# A helical minibinder against the acidic and hydrophobic faces of an anti-sigma factor

The site on the anti-sigma B factor from Thalassobacter posed a problem of mixed chemistry. Carboxylates such as Asp40, Asp41 and Glu48, which are costly to take out of water, shared a surface with the hydrophobic Ile44, Phe117, Phe120 and Met121. A binder had to accommodate both.

Target sequence: MSPQTLIDCAFPGTFAHVSDHLKKLQVELERNAVEPEPKDDILIVLAELLNNIVEHGYCASGKGNIHLTVHAHKRPDKNAVYIRTVDQGPPVPADALIGASLPSLTKDIQDMPEGGFGWFMIHTLTDSINYERIDDENRFTCCVGF

Starting sequence of the 80-residue minibinder: NEYNERIVDESVEHLVHRLLLSPEEIEFAKSELQKVAADFEAAFPEPTEETHAIALFVLGLAAIPVARTVLRMQSEREKQ

Here is the predicted structure of the unmutated complex.
């Protein structure tokens, strides 16, 4: 089965535009009959990912775009939704990505890596996450299987 | 326990910013995470560095079903 594009667009990296695109994705997932629980998980993942980009990349400047692509794939064993984002913010620190894998059992909450709850939620809810820093861009790919 | 209360407050604030919670949704999220913290404190009454780390992990996991329920509350509101 060929992948189906649910969203492919670029928008300013602001909290207001993030909110608008979360609503757009909710509509597209419902139109594509995605069940309530995977729909909720996909929306949580996107909310965390997009807000991380705005908060850490663009919040102070108010400048920059996010390119968002969401595809639905049918697989022999399960369905999947792929989320890809591209932004031109600063590189994501390795410490933030480590915190997103597992909260430290030995750290105080004040020592939690930047965006720790958000990255933790993304890792918990996705089958995979991939991050690349190429040509001064952050490129994320996430897969939510169901 | 003061440490667990801080985790609950920061988790709720995180959800508020990420999912744009209404006052009703804030009350729900706080109440649910406070219940989890209370259960944890009953199981682990001594606040140590190790129990703090475990509490952070447990409350972080609890935030996921809370977030799912909030999204359903928001979806039901939009349909009305």
């Amino acid at each position: 089965m060929s992948p189906q594009t649910l969203i492919d667009c670029a928008f300013p990296g602001t909290f207001a535009h993030v909110s608008d695109h979360l609503k757009k994705l909710q509509v597209e997932l419902e139109r594509n009959a995605v069940e309530p629980e995977p729909k909720d998980d996909i929306l949580i993942v996107l909310a965390e990912l997009l807000n991380n980009i705005v908060e850490h990349g663009y919040c102070a400047s108010g400048k920059g775009n996010i390119h968002l692509t969401v595809h639905a794939h049918k697989r022999p064993d399960k369905n999947a939704v792929y989320i890809r984002t591209v932004d031109q913010g600063p590189p994501v620190p390795a410490d933030a990505l480590i915190g997103a894998s597992l909260p430290s059992l030995t750290k105080d909450i004040q020592d939690m890596p930047e965006g720790g709850f958000g990255w933790f939620m993304i890792h918990t809810l996705t089958d995979s996450i991939n991050y690349e820093r190429i040509d001064d861009e952050n490129r994320f790919t996430c897969c939510v299987g169901f | 326990n003061e440490y667990n209360e801080r985790i609950v407050d920061e988790s709720v604030e995180h959800l508020v910013h990420r999912l744009l919670l209404s006052p009703e949704e804030i009350e729900f999220a706080k109440s649910e995470l406070q219940k989890v913290a209370a259960d944890f404190e009953a199981a682990f009454p001594e606040p140590t560095e190790e129990t703090h780390a475990i509490a952070l992990f447990v409350l972080g996991l609890a935030a996921i079903p809370v977030a799912r329920t909030v999204l359903r509350m928001q979806s039901e509101r939009e349909k009305q």

The binder presented helix 1 to the target's Glu48 and Phe117, while helix 3 ran from around Phe120 to Asp40. Each step made replacements in the parent, meaning the best design so far, and was compared with it. All structures below, and every gain, loss or tie, were computed rather than measured.

## The Glu48 patch and the hydrophobic face

Here p.Arg18Lys kept predicted binding steady, and the parent stayed. In helix 1, the binder's Arg18 had formed salt bridges with the target's Glu48 and Glu55. Lysine kept the Glu48 bridge and the hydrogen bond to Asn52, adding a backbone hydrogen bond with Asn51. The lost Glu55 bridge was apparently dispensable or compensated.

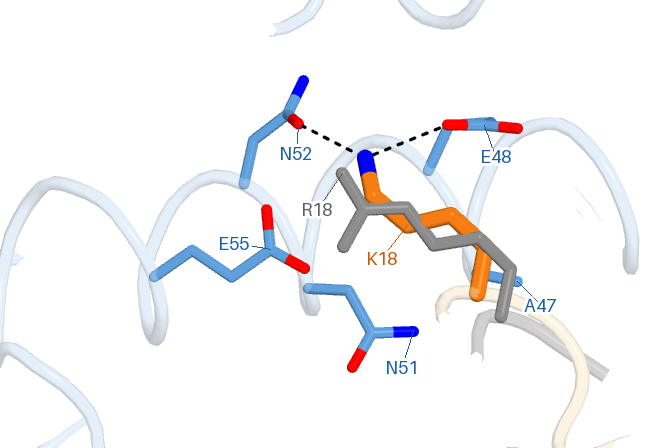
The p.Arg18Lys replacement near target Glu48, Asn51, Asn52 and Glu55, with the old side chain gray, the new one orange and target residues blue. Dashes in these pictures mark polar contacts in a single prediction; the text counts only contacts that most of the models share.

The model indicated that p.Ile64Phe + p.Arg72His greatly weakened the interface. In helix 3, Ile64 had rested against the target's Met121, Thr124 and Leu125, and Arg72 had paired with its Asp40. The variant could not be placed reliably, so crowding by the ring and loss of the charge both remained possible causes.

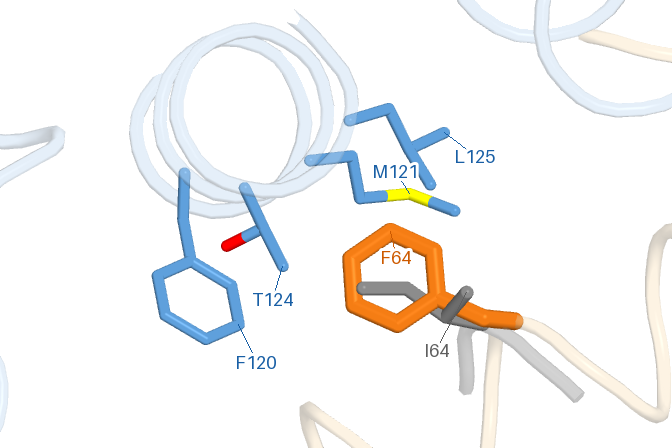
The p.Ile64Phe replacement beside target Phe120, Met121, Thr124 and Leu125.

For p.Leu15Gln + p.Arg18Glu + p.Arg72Lys, the computed verdict was detrimental. The binder's Leu15 had only grazed target Met121, and lysine preserved the charge at 72. Placing a carboxylate near the target's Glu48 and Glu55 was the likeliest fault, although the complex was too uncertain to show it.

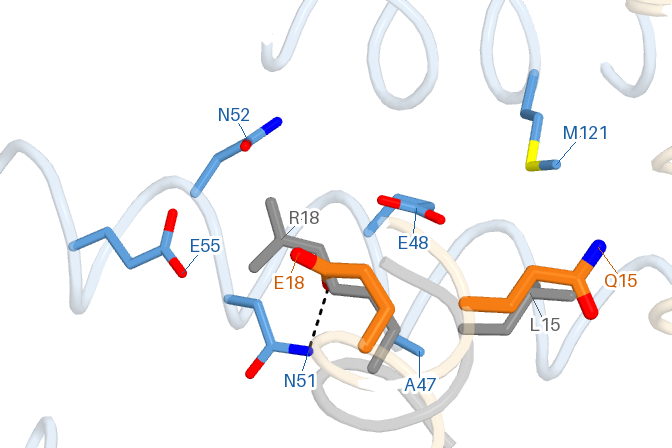
The p.Arg18Glu and p.Leu15Gln replacements with target Glu48, Glu55 and Met121.

Compared with the parent, the binder carrying p.Tyr3Asn + p.His14Leu + p.Ala67Trp lost predicted affinity. Tyr3 had been peripheral, but His14 had hydrogen-bonded to the target's Glu48, which leucine cannot do. Tryptophan also demanded far more room than Ala67 had occupied against target Ile44. No dependable structure emerged to separate these effects.

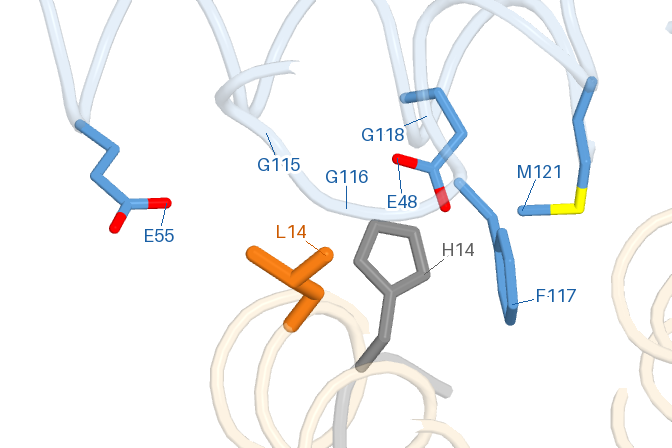
The p.His14Leu replacement near target Glu48, Phe117 and Gly118.

## The Ile44 contact and the margins

In the p.Leu71Phe variant, the binder's modelled hold was weaker. Leu71 of helix 3 had lain against the target's Asp40 and Ile44. The new arrangement was unresolved, but this lone replacement kept the position hydrophobic, suggesting that a larger, flat ring was the wrong shape.

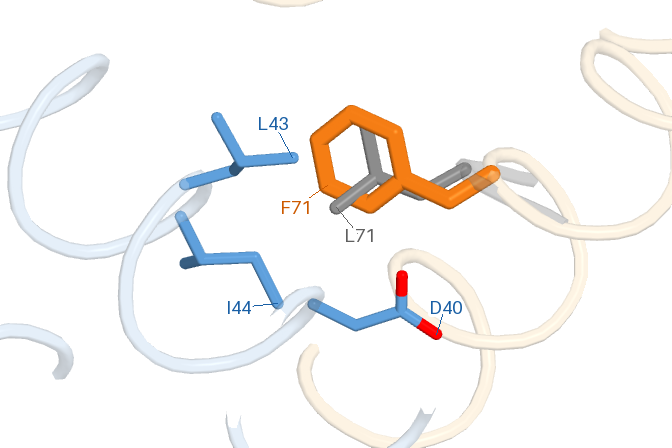
The p.Leu71Phe replacement beside target Asp40, Leu43 and Ile44.

Next came p.Glu10Leu, with which predicted binding held. Glu10 in helix 1 had brushed the target's Ile109, whereas leucine reached its Met112. That hydrophobic contact, perhaps too exposed to matter, did not displace the parent.

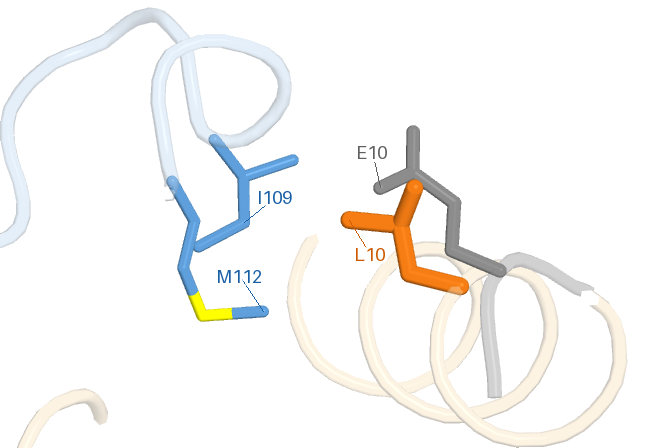
The p.Glu10Leu replacement near target Ile109 and Met112.

Here p.Glu78Ala left computed binding about level and was not kept. Near the end of helix 3, the glutamate had scarcely reached the target's Gln26, and alanine made no lasting contact. There had evidently been little to lose.

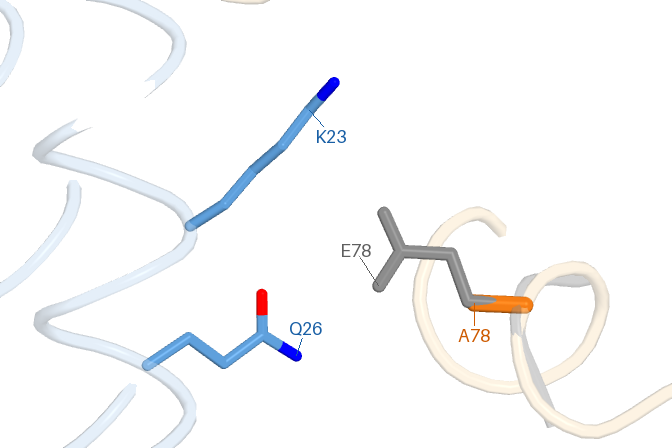
The p.Glu78Ala replacement near target Lys23 and Gln26.

## Around Met121 and Asp40

According to the model, p.Leu15Met + p.Ile64His severely weakened the interface, leaving no trustworthy pose. Methionine was a conservative substitute at the binder's marginal position 15. Histidine, however, brought a polar ring to where Ile64 had met the target's Met121 and Leu125. Both rings tried at 64 had accompanied large losses, hinting at an aliphatic preference, though neither was tested alone.

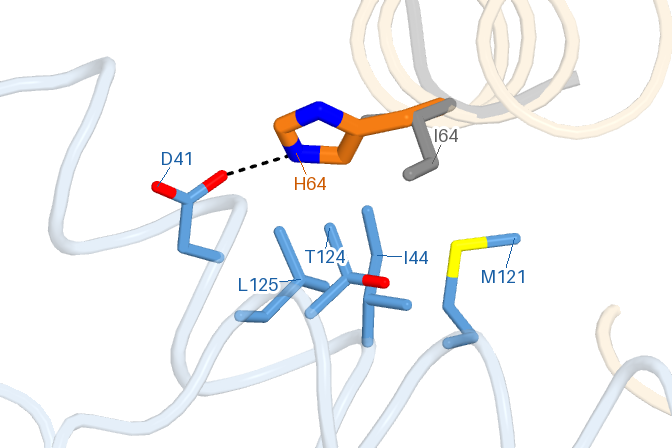
The p.Ile64His replacement among target Ile44, Met121, Thr124 and Leu125.

The prediction for p.Glu49Val + p.Leu71Arg + p.Arg72Asn was strongly detrimental. The binder's Glu49 had no persistent partner, but the other replacements removed both the leucine on target Ile44 and the arginine paired with target Asp40. With the binding geometry undetermined, nothing showed that moving the charge to 71 could compensate.

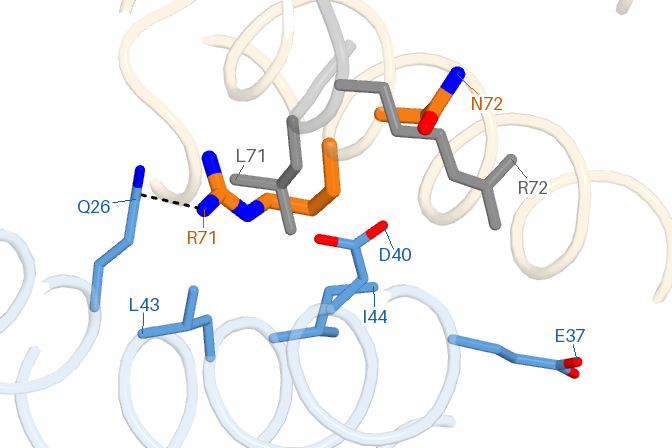
The p.Leu71Arg and p.Arg72Asn replacements near target Glu37, Asp40 and Ile44.

Relative to the parent, p.Ala63Val showed essentially no change in expected affinity. Valine in helix 3 made fuller contact with the target's Met121 than alanine had, but its poorer helix propensity may have offset the benefit. Alanine stayed.

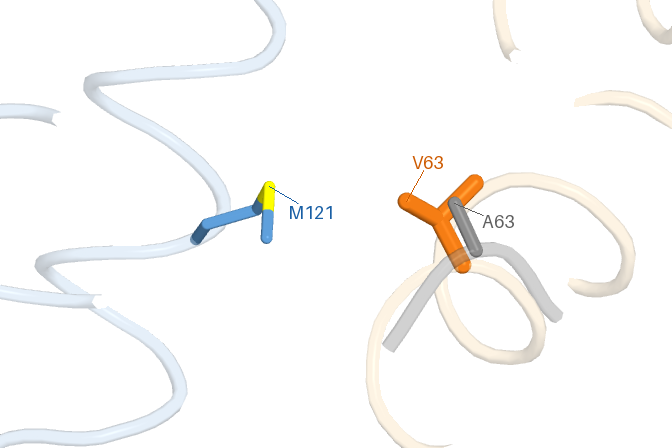
The p.Ala63Val replacement beside target Met121.

## The Glu48 patch and the Gln26 rim

In the p.Arg18Leu variant, the predicted hold was stronger, and it became the parent. Leucine gave up the salt bridges to the target's Glu48 and Glu55 and the hydrogen bond to Asn52, settling against Ala47 and Glu48. Elsewhere, the binder's Leu56 gained contact with target Leu102. Arginine and lysine may have paid about as much to shed water as their pairing returned, whereas leucine covered nonpolar surface cheaply and, unlike glutamate, brought no repulsion.

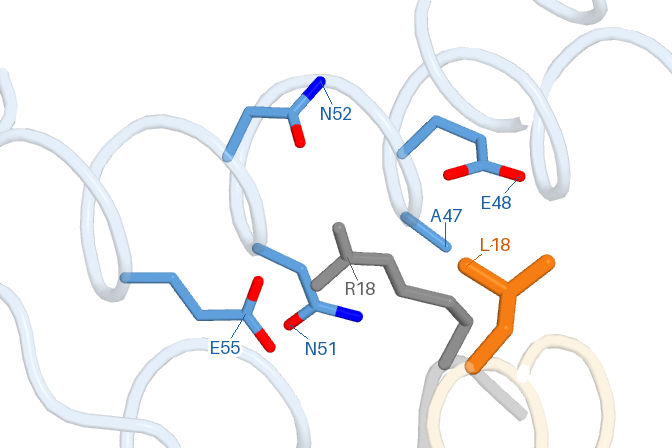
The p.Arg18Leu replacement near target Ala47, Glu48 and Glu55.

With p.Ala63Gly + p.Thr69Ser + p.Ser75Asp, computed binding improved, and all three were carried forward. The binder's position 63 still only skimmed target Met121, and 69 remained out of contact. Where Ser75 had grazed the target's Gln26, aspartate made a hydrogen bond and also paired with Lys39, despite approaching the like-charged Glu30. Those contacts offered a plausible explanation, but Asp75 was never isolated.

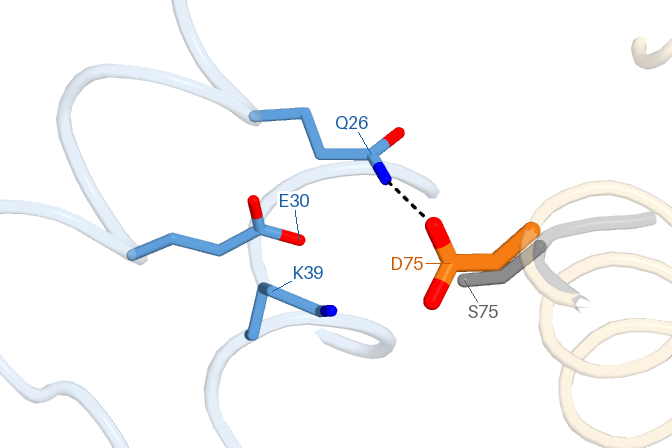
The p.Ser75Asp replacement among target Gln26, Glu30 and Lys39.

Here p.Ile7Leu + p.Leu18Arg + p.Arg68Gln sharply lowered predicted binding, and no convincing complex was found. The replacements reshaped a contact with the target's Ile109, undid the favorable Leu18, and removed the charge that had paired with target Glu37 and Asp41. The reversion probably contributed, but the shares were unknown.

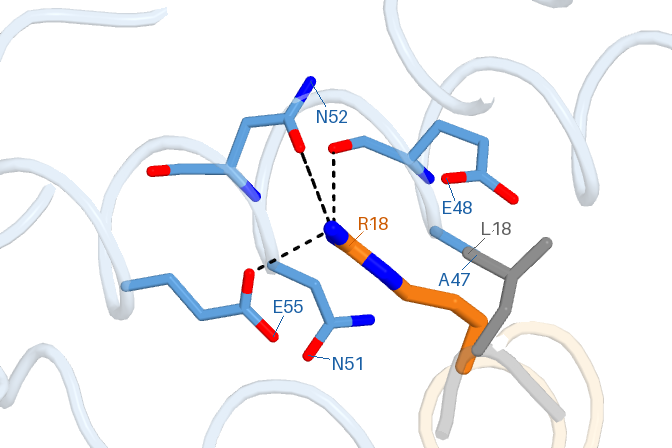
The p.Leu18Arg replacement near target Ala47, Glu48 and Glu55.

## The Phe117 and Phe120 surface and the Asp41 salt bridge

In the model, p.Leu15Ile + p.Leu61Asp weakened the interface. Isoleucine lost the faint contact with target Met121. Aspartate in helix 3 still lay against the target's Phe120, but a carboxylate is a poor substitute for leucine beside an aromatic ring, which probably mattered more. Contacts along helix 1 also shifted, including loss of the bridge from binder Arg6 to target Asp108.

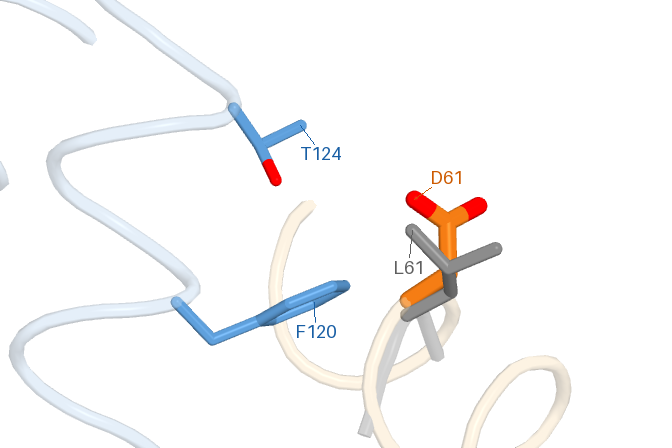
The p.Leu61Asp replacement beside target Phe120 and Thr124.

The computed verdict on p.Ser11Ile was beneficial, making it the new parent. Both side chains touched the target's Phe117 from helix 1, but isoleucine presumably covered the ring better than a small hydroxyl could. The gain came despite losing salt bridges from binder Arg6 and Glu49 to target Asp108 and Lys107, respectively.

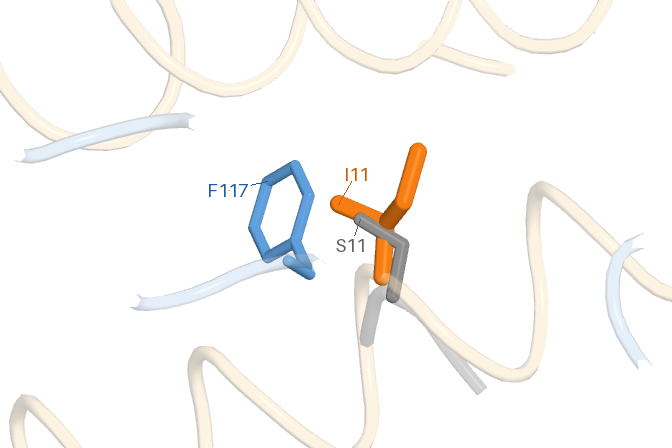
The p.Ser11Ile replacement beside target Phe117.

Against this parent, p.Tyr3Met + p.His14Leu + p.Arg68His showed a large loss of predicted affinity. Methionine let go of the slight contact with target Ile109. Leu14 met the target's Phe117, Gly118 and Met121 but forfeited the hydrogen bond to Glu48. His68 kept a hydrogen bond to target Asp41 in place of salt bridges to Asp41 and Glu37. Leaving these carboxylates less well partnered may have outweighed the added hydrophobic contact.

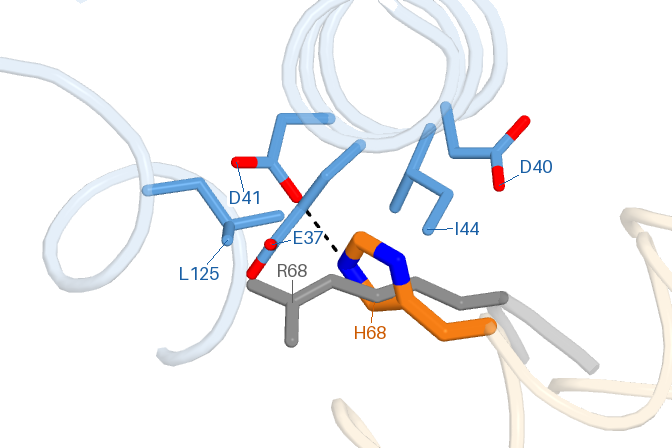
The p.Arg68His replacement near target Glu37, Asp40 and Asp41.

In the p.Asn4Thr + p.Gly60Gln variant, the modelled hold was stronger, and both replacements were retained. The binder's position 4 made no stable contact before or after. Gly60 had hardly reached the target's Phe117 and Phe120, whereas glutamine lay against both, and binder Leu15 now engaged Phe117. Filling that space and steadying helix 3 seemed the likelier source of the gain, though the pair was not separated.

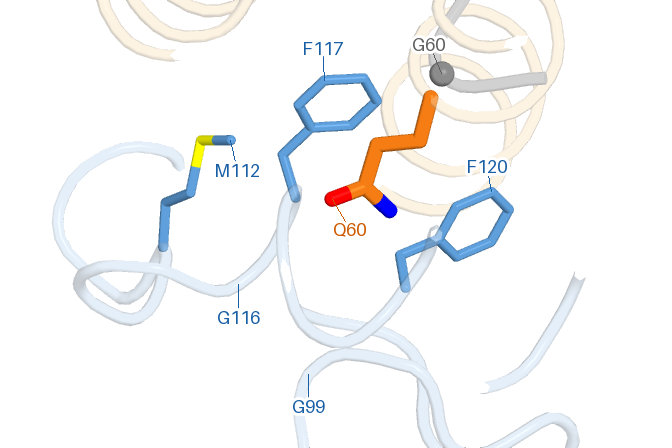
The p.Gly60Gln replacement beside target Phe117 and Phe120.

Then came p.Leu15Val + p.Arg68Thr + p.Leu71Arg, with which predicted binding worsened greatly. The shorter valine largely withdrew from target Phe117, and threonine traded the Asp41 salt bridge for contact with the target's Asp40 and Ile44. Arg71 paired with target Asp40 and hydrogen-bonded to Gln26, but left Ile44 and approached the positive Lys39. Its new polar contacts did not rescue the combination.

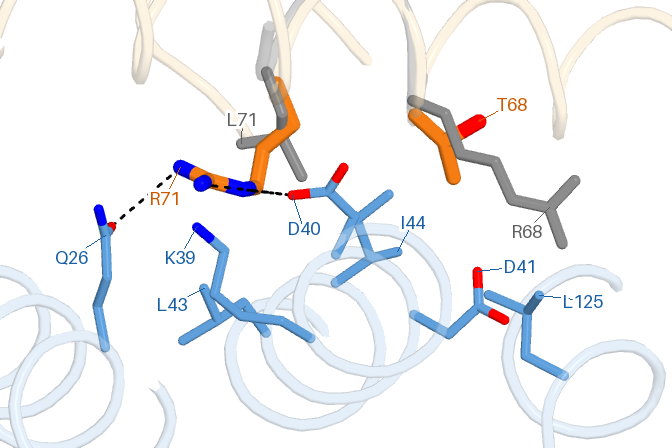
The p.Leu71Arg and p.Arg68Thr replacements near target Lys39, Asp40, Asp41 and Ile44.

Here p.Gln60Glu kept computed binding steady, so glutamine stayed. Glutamate met the target's Phe117 and Phe120 just as glutamine had, suggesting that their shared methylene groups did the work while the tip tolerated a charge.

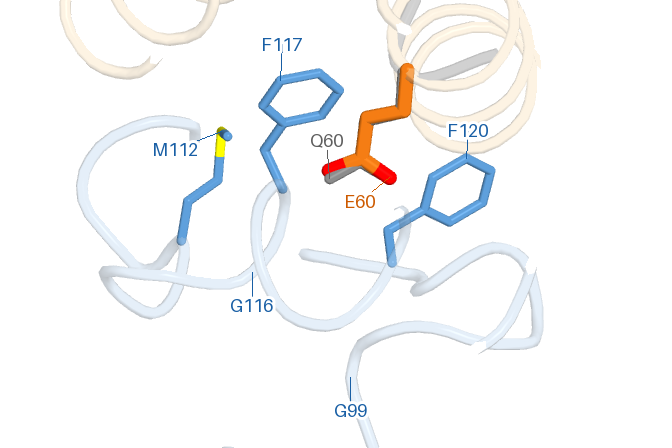
The p.Gln60Glu replacement beside target Phe117 and Phe120.

## The interface as a whole

The best design carried p.Asn4Thr + p.Ser11Ile + p.Arg18Leu + p.Gly60Gln + p.Ala63Gly + p.Thr69Ser + p.Ser75Asp. It was predicted to bind far better than the start, with a confidently modelled interface.

Final sequence: NEYTERIVDEIVEHLVHLLLLSPEEIEFAKSELQKVAADFEAAFPEPTEETHAIALFVLQLAGIPVARSVLRMQDEREKQ

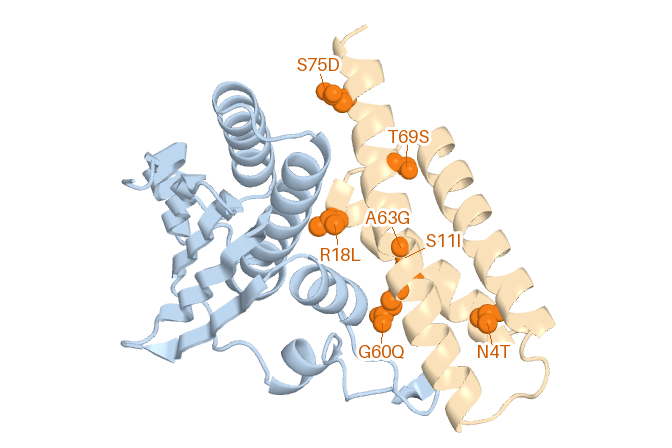
The final complex, with the target pale blue, the binder pale orange and side chains differing from the start as orange spheres.

The predictions favored thorough coverage of the target's aromatic pair. Binder Ile11 and Leu15 met Phe117, Phe57 and Leu61 met Phe120, and glutamine or glutamate at 60 spanned both. Aliphatic side chains suited the flanks, with Ile64 against target Met121 and Thr124 and Leu71 against Ile44. Even beside the target's Glu48, leucine at 18 was preferred to a positive charge.

The favored polar contacts were selective: binder His14 with target Glu48, Arg68 with Asp41, and Asp75 with Gln26. Every variant that replaced His14 or Arg68 fared worse, though always alongside other changes. The clearest single thing to avoid was phenylalanine at 71. Combined replacements also argued against rings at 64, arginine at 71 and carboxylates at 18 or 61, while extra hydrophobic contact at 10 or 63 brought no predicted benefit.